# Mutating an antibody Fv against a UPF0033 domain protein

The target was a UPF0033 domain-containing protein from Desulfuromonadia.

Target sequence: MSSSQCKTIDLRGQICPSTLLTALREVNSLKMELKTGDCSLLFLSDNRNSVTHISDAVGSMGYQVTVVKEEDYYRIVVCRQG

Starting Fv, numbered sequentially along each chain: VH: QVQLQESGPGLVKPSETLSLTCTVSGFSIMLGAWHWVRQAPGKGLEWLGVIVGPFFTGYNTPFTSRLTISVDTSKNQFSLKLSSVTAADTAVYYCARLSLTESDHWGQGTLVTVSS VL: EIVLTQSPDFQSVTPKEKVTITCRASQSVGNNLHWYQQKPDQSPKLLIKHASTLESGIPSRFSGSGSGTDFTLTINSLEAEDAATYYCQQTYSLPITFGQGTKLEIK

In silico complex, binder last:
């Protein structure tokens, strides 16, 4: 089942706990679209602690989380479980 | 550094509500995923549920009608309430921070006995 | 719900021998399969995460392998202190589930 990116949230320049709270709100607001596989969420972060905390928390909510390191920031892709 | 400790009554009467609190030190409750797991005497581990900040709770299917997990950010605590308990709910209850990118942290566990 | 089935349920083992415990998932969990050790009256202790990654502080005699539905925990030269119950756990989907446990005793 293909999905498209619902939303990109740019968190670069921000630090925890603001980044985590924002990510959790966004995931919760789109839970139906994420759960059905209609789309995915993308977070951009330049803070390693934010990446760790977002990945752990969102993964614990039952989503698939993929982190891709770019040259000076991270892409965090959140999609439904397979 | 991160420490979790369960607290609450060790004895609960049938049909009443089992209530436990987990106090977290060394880590902000707002930054993690917080789990309850139980183990009946001589039995295996049973996941009860998770709370992720104030935004998400997830419960194991048999408990959806009886279980509430909540967080108190001012006290850095999260809690479990299990209503309408029976002898089958007698178990050691653990609180835990389960992390796939960092180390797990578990409380020591507290035995709760359901008996008249 | 993803059911995890461990084998064997119980094994009595001589020190220094190799021990293999298996965990089969009812559907693919990718590498989201983890192994815990639990000694009597203690909390579970994480040994292996993501099928094969050894947790910090865990002896190198422990190793894990597998992906998808079939996973193995290996103890390569059993020590007396390894007498415990071992659980696999999947975190691929909620509810999080554990295997039924494998109890190891020293002969």
């Amino acid at each position: 089942m293909s999905s498209s990116q619902c939303k990109t949230i740019d968190l670069r320049g921000q630090i925890c706990p603001s980044t985590l709270l924002t990510a959790l709100r966004e995931v919760n607001s789109l839970k139906m679209e994420l759960k059905t596989g209609d789309c995915s969420l993308l977070f951009l972060s330049d803070n390693r602690n934010s990446v760790t905390h977002i990945s752990d928390a969102v993964g614990s909510m039952g989503y698939q989380v993929t982190v891709v390191k770019e040259e000076d920031y991270y892409r965090i892709v959140v999609c439904r479980q397979g | 550094q991160v420490q979790l400790q369960e607290s609450g009554p060790g004895l609960v009467k049938p049909s009443e509500t089992l209530s436990l609190t987990c106090t977290v030190s060394g880590f902000s409750i707002m930054l993690g995923a917080w789990h309850w797991v139980r183990q009946a005497p001589g039995k295996g581990l049973e996941w009860l549920g998770v709370i992720v900040g104030p935004f998400f709770t997830g419960y194991n299917t048999p408990f959806t009608s009886r279980l509430t997990i909540s967080v108190d950010t001012s006290k850095n605590q999260f809690s479990l309430k299990l209503s309408s308990v029976t002898a089958a709910d007698t178990a050691v209850y653990y609180c835990a921070r389960l992390s796939l990118t960092e180390s797990d942290h578990w409380g020591q566990g507290t035995l709760v006995t359901v008996s008249s | 719900e993803i059911v995890l089935t461990q084998s064997p349920d119980f094994q009595s083992v001589t020190p220094k021998e190799k021990v293999t415990i298996t965990c089969r998932a009812s559907q693919s969990v990718g590498n989201n399969l983890h192994w815990y050790q639990q000694k009597p009256d203690q909390s579970p202790k994480l040994l292996i995460k993501h099928a094969s990654t050894l947790e910090s502080g865990i002896p190198s005699r422990f190793s894990g392998s597998g992906s998808g539905t079939d996973f193995t925990l290996t103890i390569n030269s059993l020590e007396a202190e390894d007498a415990a119950t071992y659980y696999c756990q999947q975190t691929y989907s909620l509810p999080i589930t554990f295997g039924q446990g494998t109890k190891l005793e020293i002969k």

All structures and outcomes here were predicted by computation, and none was tested experimentally.

1. Heavy-chain F55→L gave a poorer predicted binder than the starting design, which remained the running best. In CDR-H2, the F55 ring had rested against target L21 and L24, whereas the mutant could not be placed reliably. Leucine is also hydrophobic, so the loss suggested that this patch called for the size or flat face of an aromatic ring.

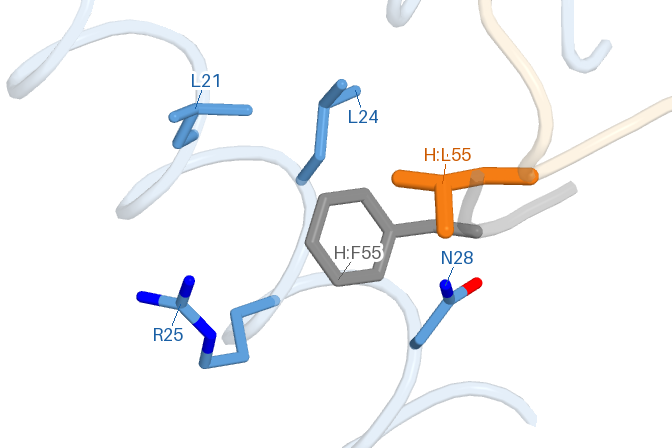
Heavy-chain F55→L near target L21, L24, R25 and N28, with the old side chain in gray, the new one in orange and target residues in blue. Each close-up shows one of several predicted models, with close polar atoms joined by dashes; some don't hold up in repeat predictions, and the text doesn't count them.

2. Heavy-chain P54→G and S103→D, combined with light-chain S52→T, came out behind in the prediction. None of the original residues, in CDR-H2, CDR-H3 and CDR-L2 respectively, had kept a steady contact with the target, and the new binding geometry was uncertain. Contacts therefore did not explain the loss.

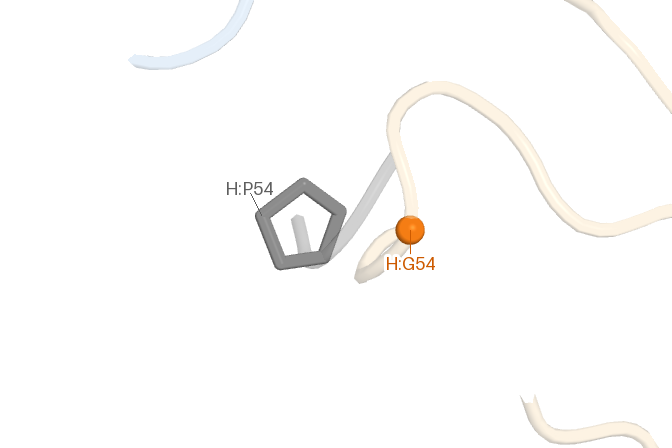
Heavy-chain P54→G, with no target residue near enough to draw.

3. Light-chain G30→R left predicted affinity about the same and was not kept. This CDR-L1 glycine had made no lasting contact, and the model gave no dependable evidence that the long, charged arginine found a partner.

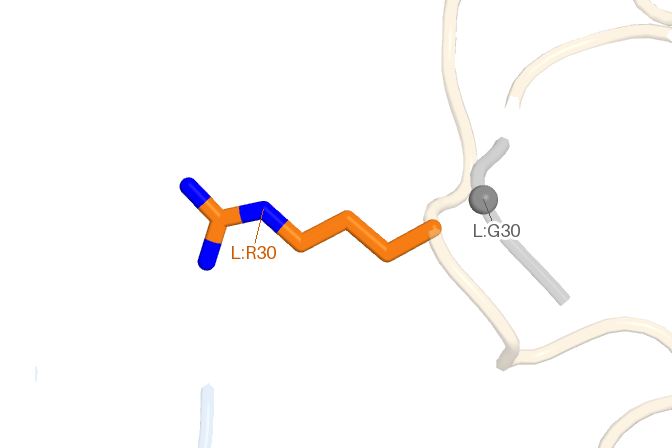
Light-chain G30→R, with no target residue within drawing range.

4. Heavy-chain L100→Q with light-chain N32→Y and I96→Y increased predicted affinity, and this candidate became the running best. In CDR-H3, L100 had only grazed target D56, but Q100 formed a backbone hydrogen bond with it. Light-chain Y32 brushed target V65 as well as Q64, which the asparagine had already reached. In CDR-L3, Y96 lightly met target G59 and S60, where isoleucine had made no steady contact. The hydrogen bond and the longer reach of the tyrosines may all have helped, but their effects could not be separated.

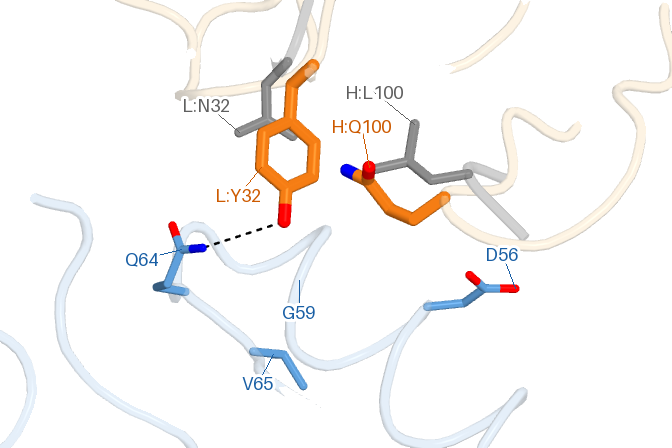
Heavy-chain L100→Q and light-chain N32→Y with target D56, G59, Q64 and V65.

5. With heavy-chain P54→N, the prediction was about level with the running best, which was retained. Neither proline nor asparagine engaged the target consistently. Heavy-chain F27 gained packing against target H53, without evident benefit.

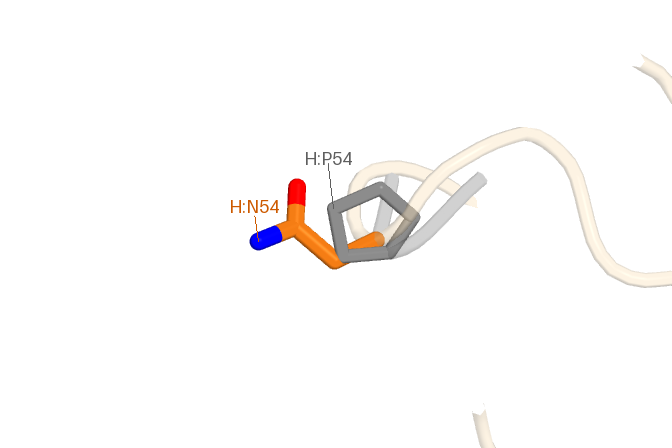
Heavy-chain P54→N, with no target residue close enough to appear.

6. The modelled interface deteriorated sharply with heavy-chain L31→V and Q100→N plus light-chain L94→K. In the running best, L31 of CDR-H1 lay against target P17 and L20, Q100 made its backbone hydrogen bond to target D56, and L94 of CDR-L3 covered target M61 and G62. No trustworthy arrangement emerged for the candidate. Placing a charge beside the nonpolar methionine was a plausible cost, as was shortening the other two side chains.

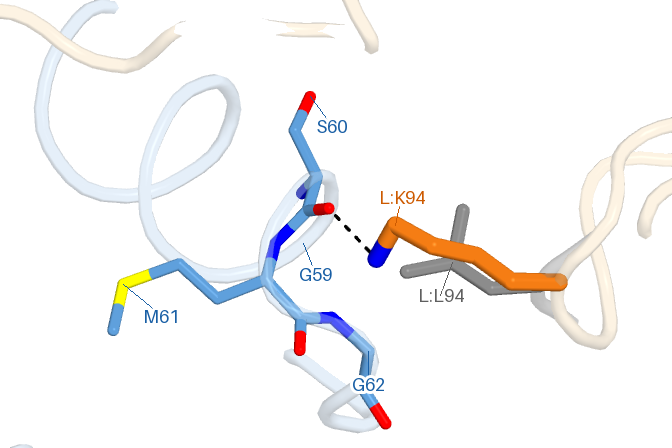
Light-chain L94→K beside target G59, S60, M61 and G62.

7. Heavy-chain V52→N and E102→Q with light-chain Y32→S produced a far poorer predicted binder. V52 in CDR-H2 had nestled against target A57, S60 and M61. E102 in CDR-H3 had contacted target T52 near the like-charged D56, and Y32 had skimmed target Q64 and V65. The new contacts were uncertain, but putting a polar amide in a largely hydrophobic site may have outweighed any relief of charge repulsion.

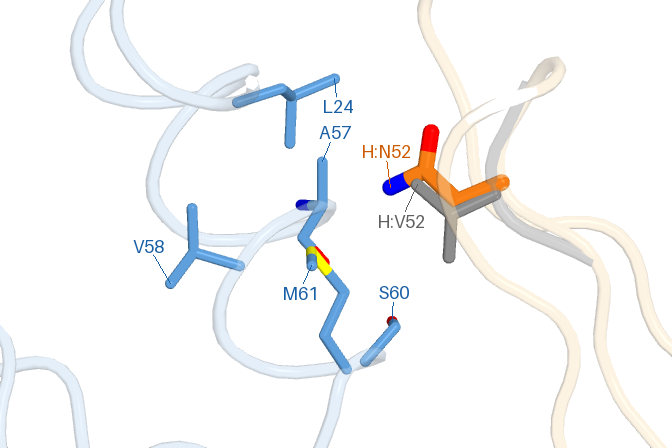
Heavy-chain V52→N, superimposed on the earlier design's pose, with target L24, A57, V58, S60 and M61.

8. Pairing heavy-chain P54→N with light-chain S52→T made little difference to predicted affinity, and neither was carried forward. Both positions lacked steady target contacts before and after mutation. As in candidate 5, heavy-chain F27 settled against target H53 to no clear advantage.

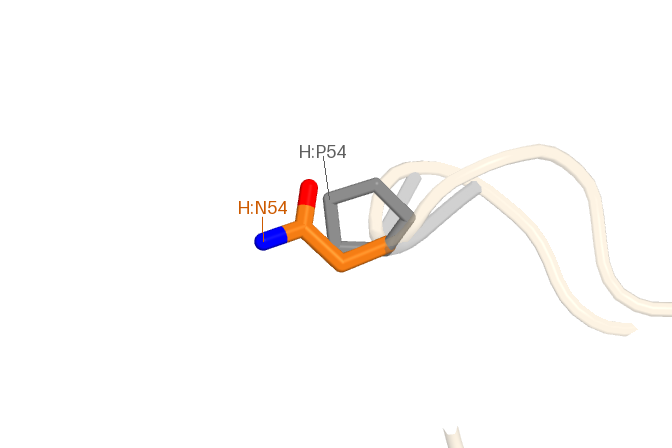
The heavy-chain P54→N site, with no target residue near enough to show.

9. Light-chain Y92→V was predicted to destabilize the complex. This CDR-L3 tyrosine had held the target's C-terminal end through a backbone hydrogen bond to Q81 and a hydrogen bond to the backbone of G82. The mutant's placement was unresolved, but valine is short and has no side-chain hydrogen-bonding group, so it probably could not maintain that arrangement.

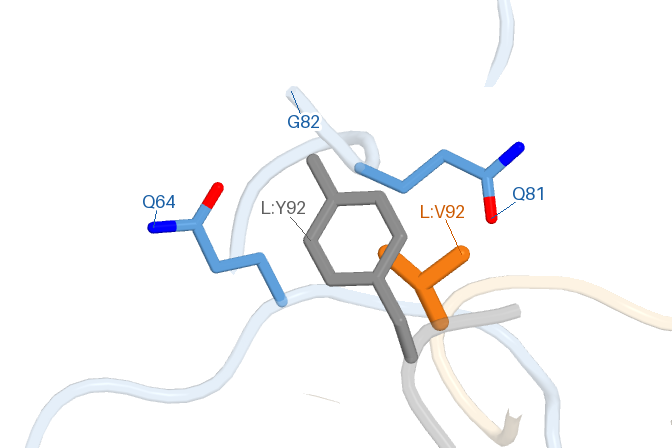
Light-chain Y92→V with target Q64, Q81 and G82.

10. Heavy-chain F55→L and S99→T, together with light-chain L94→F, decreased predicted affinity greatly. F55 had packed against target L21 and L24, S99 in CDR-H3 had hydrogen-bonded to target D56, and L94 had lain over target M61 and G62. The model could not settle on a new complex. F55→L had already been unfavorable alone, and extra bulk at the other two sites may have compounded the loss.

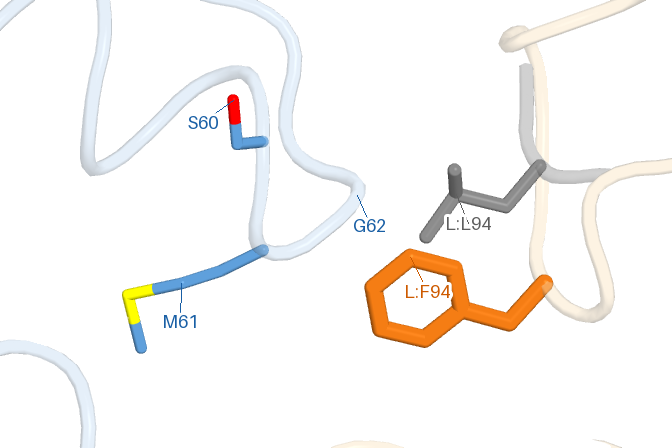
Light-chain L94→F next to target S60, M61 and G62.

11. The candidate carrying heavy-chain E102→R and light-chain Y96→T came out behind in the prediction. E102 had sat against target T52 and close to target D56, so a positive charge might have seemed a better match. Threonine, meanwhile, probably lacked the reach of Y96 toward target G59 and S60. Without a reliable structure or separate tests, neither mutation could be singled out.

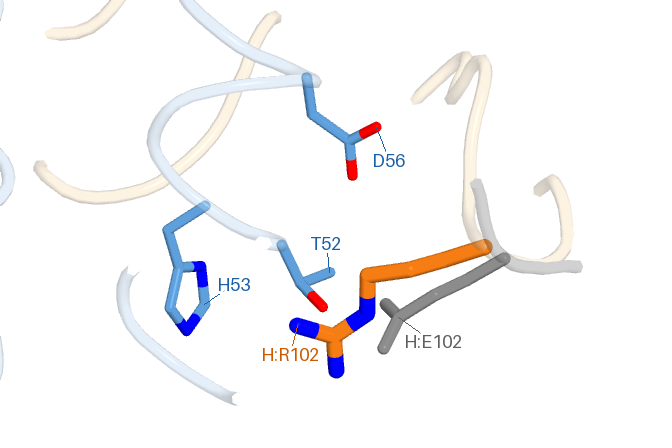
Heavy-chain E102→R with target T52, H53 and D56.

12. Heavy-chain G53→V was predicted to stabilize the complex and joined the running best. The CDR-H2 glycine had made no steady contact, and valine only grazed target L24, but other contacts shifted. Heavy-chain F55 exchanged target L21 for N28, while heavy-chain Q100 and T101 gained packing on target G59 and S55, respectively. Heavy-chain L31 loosened from target P17 and L20. Because valine restricts the backbone far more than glycine, the benefit may have come from reshaping the loop and reseating its neighbors.

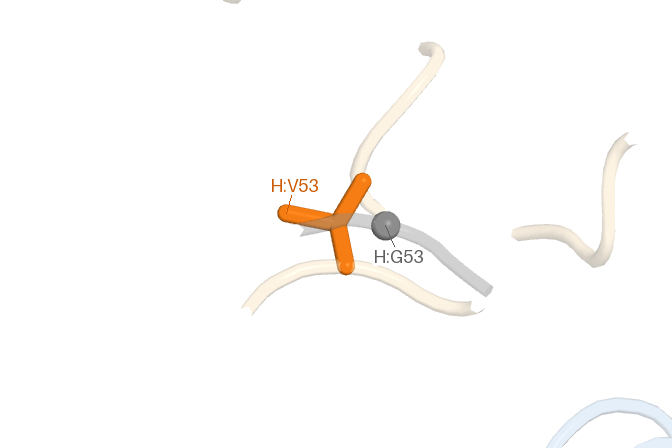
Heavy-chain G53→V, with no target residue close enough to be drawn.

13. Predicted affinity decreased steeply with heavy-chain L31→Y, V52→M and T101→V. L31 had lightly touched target C16, P17, L20 and H53, and V52 had fitted against target L24, A57 and M61. T101 in CDR-H3 had hydrogen-bonded to the backbone of target T52 while contacting S55 and D56. Valine resembles threonine in shape but lacks its hydroxyl, and the two larger residues may have crowded their sites. The candidate's structure was too uncertain to confirm either explanation.

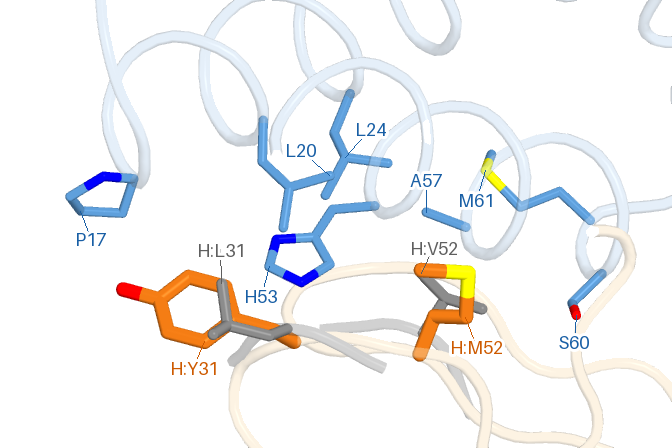
Heavy-chain V52→M and L31→Y among target P17, L20, L24, H53, A57, S60 and M61.

14. Heavy-chain P54→N and F56→G gave a far better predicted binder, which became the running best. P54 had only brushed target L24, whereas N54 packed against target L21. Removing the F56 ring reduced its packing on target M61 to a light touch. Between these positions, however, heavy-chain F55 gained packing on target V27 and V58 and a backbone hydrogen bond to target N28. Heavy-chain V52 gave up target L24 and A57, and light-chain L94 lost target G62. A small, flexible glycine may have let F55 sink further into the hydrophobic patch. P54→N had been neutral earlier, but it was never tested alone beside heavy-chain V53, so the credit belonged to the pair.

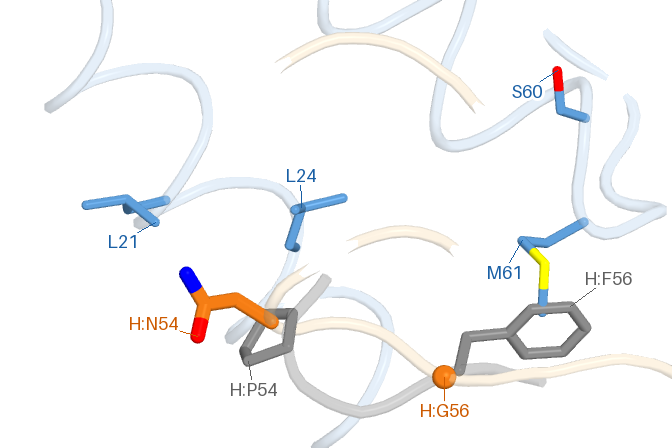
Heavy-chain P54→N and F56→G with target L21, L24, S60 and M61.

15. Heavy-chain V50→F, T57→V and S99→K were predicted to destabilize the complex severely. In CDR-H2, V50 had pressed against target M61 and T57 had just reached it, while S99 had hydrogen-bonded to target D56. The replacements could not be located with confidence. Lysine can pair with aspartate, but it may have been too long for a site fitted to serine, and phenylalanine may have crowded the methionine.

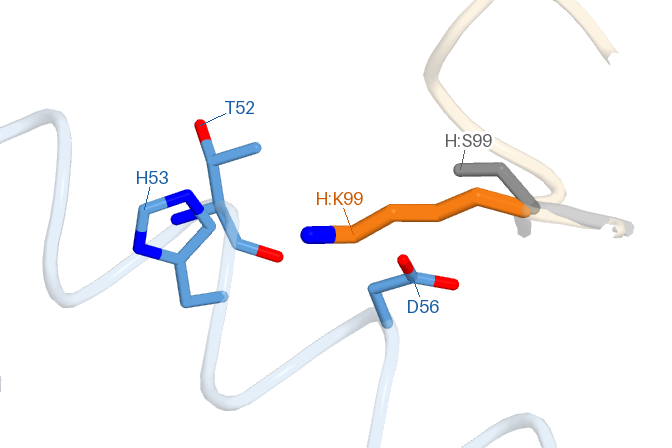
Heavy-chain S99→K, overlaid on the earlier design's pose, with target T52, H53 and D56.

16. Heavy-chain E102→R, this time alone, decreased predicted affinity. Arginine preserved the contact with target T52 and removed the like-charge pairing with target D56. However, heavy-chain R97 lost its salt bridge to that aspartate, and heavy-chain T101 traded packing on target S55 for a backbone hydrogen bond to D56. The aspartate already had a positive partner, and a second arginine may have displaced it.

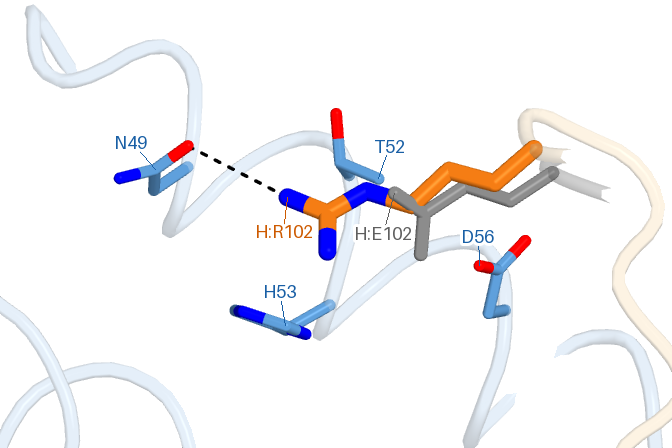
Heavy-chain E102→R near target N49, T52, H53 and D56.

17. Heavy-chain G56→F and light-chain Y96→I, both returns to starting residues, came out far behind in the prediction. F56 again packed against target M61, but I96 lost the hydrogen bond that Y96 had by now formed with the backbone of target S60. Heavy-chain V52 and N54 lost their packing on target M61 and L21, respectively. Heavy-chain L31 moved from target H53 to P17 and L20, and heavy-chain F27 met H53 instead. The result supported G56 and Y96 jointly, without showing which mattered more.

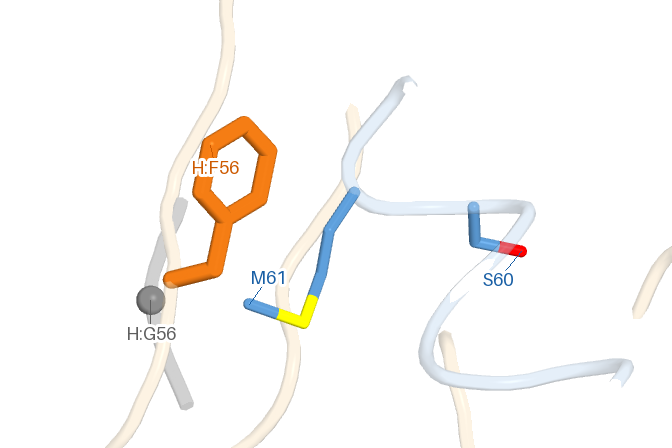
Heavy-chain G56→F beside target S60 and M61.

The best design overall was candidate 14, a far better predicted binder than the starting Fv, with a confidently modelled interface. It carried heavy-chain G53→V, P54→N, F56→G and L100→Q, and light-chain N32→Y and I96→Y.

Final sequence: VH: QVQLQESGPGLVKPSETLSLTCTVSGFSIMLGAWHWVRQAPGKGLEWLGVIVVNFGTGYNTPFTSRLTISVDTSKNQFSLKLSSVTAADTAVYYCARLSQTESDHWGQGTLVTVSS VL: EIVLTQSPDFQSVTPKEKVTITCRASQSVGNYLHWYQQKPDQSPKLLIKHASTLESGIPSRFSGSGSGTDFTLTINSLEAEDAATYYCQQTYSLPYTFGQGTKLEIK

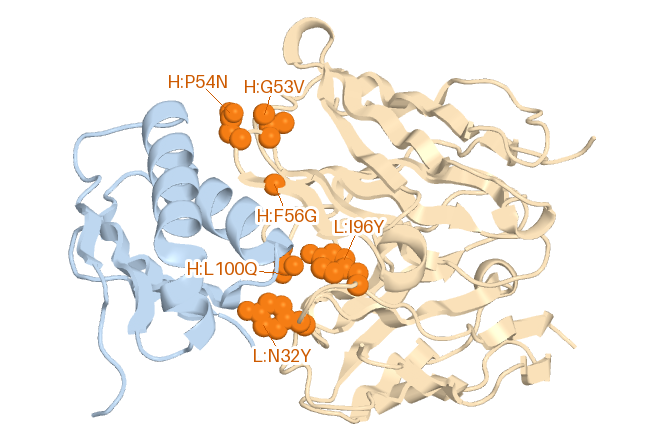
The whole final complex, with the target in pale blue, the binder in pale orange and side chains that differ from the start as orange spheres.

Against this target, the predictions favored an aromatic anchor at heavy-chain position 55, seated among target L24, V27, N28, V58, M61 and Y63. The best loop surrounded it with heavy-chain V53, N54 and G56, whose value seemed to lie partly in positioning the ring. Target M61 was best enclosed by modest aliphatic side chains, namely heavy-chain V50 and V52 and light-chain L94.

Around target D56, the predictions favored a polar heavy-chain network: a salt bridge from R97, a hydrogen bond from the small S99 and a backbone hydrogen bond from Q100, with T101 bonding to the backbone of target T52. Tyrosines were preferred at light-chain positions 92 and 96, where they hydrogen-bonded to target Q81 and S60.

The predictions disfavored shrinking heavy-chain F55 or light-chain Y92, and reversing the charge of heavy-chain E102 despite its apparent repulsion. On the less direct evidence of combined mutations, they also argued against bulky, polar or charged replacements for the aliphatic residues around target M61, and against replacing the small hydroxyl residues beside target D56.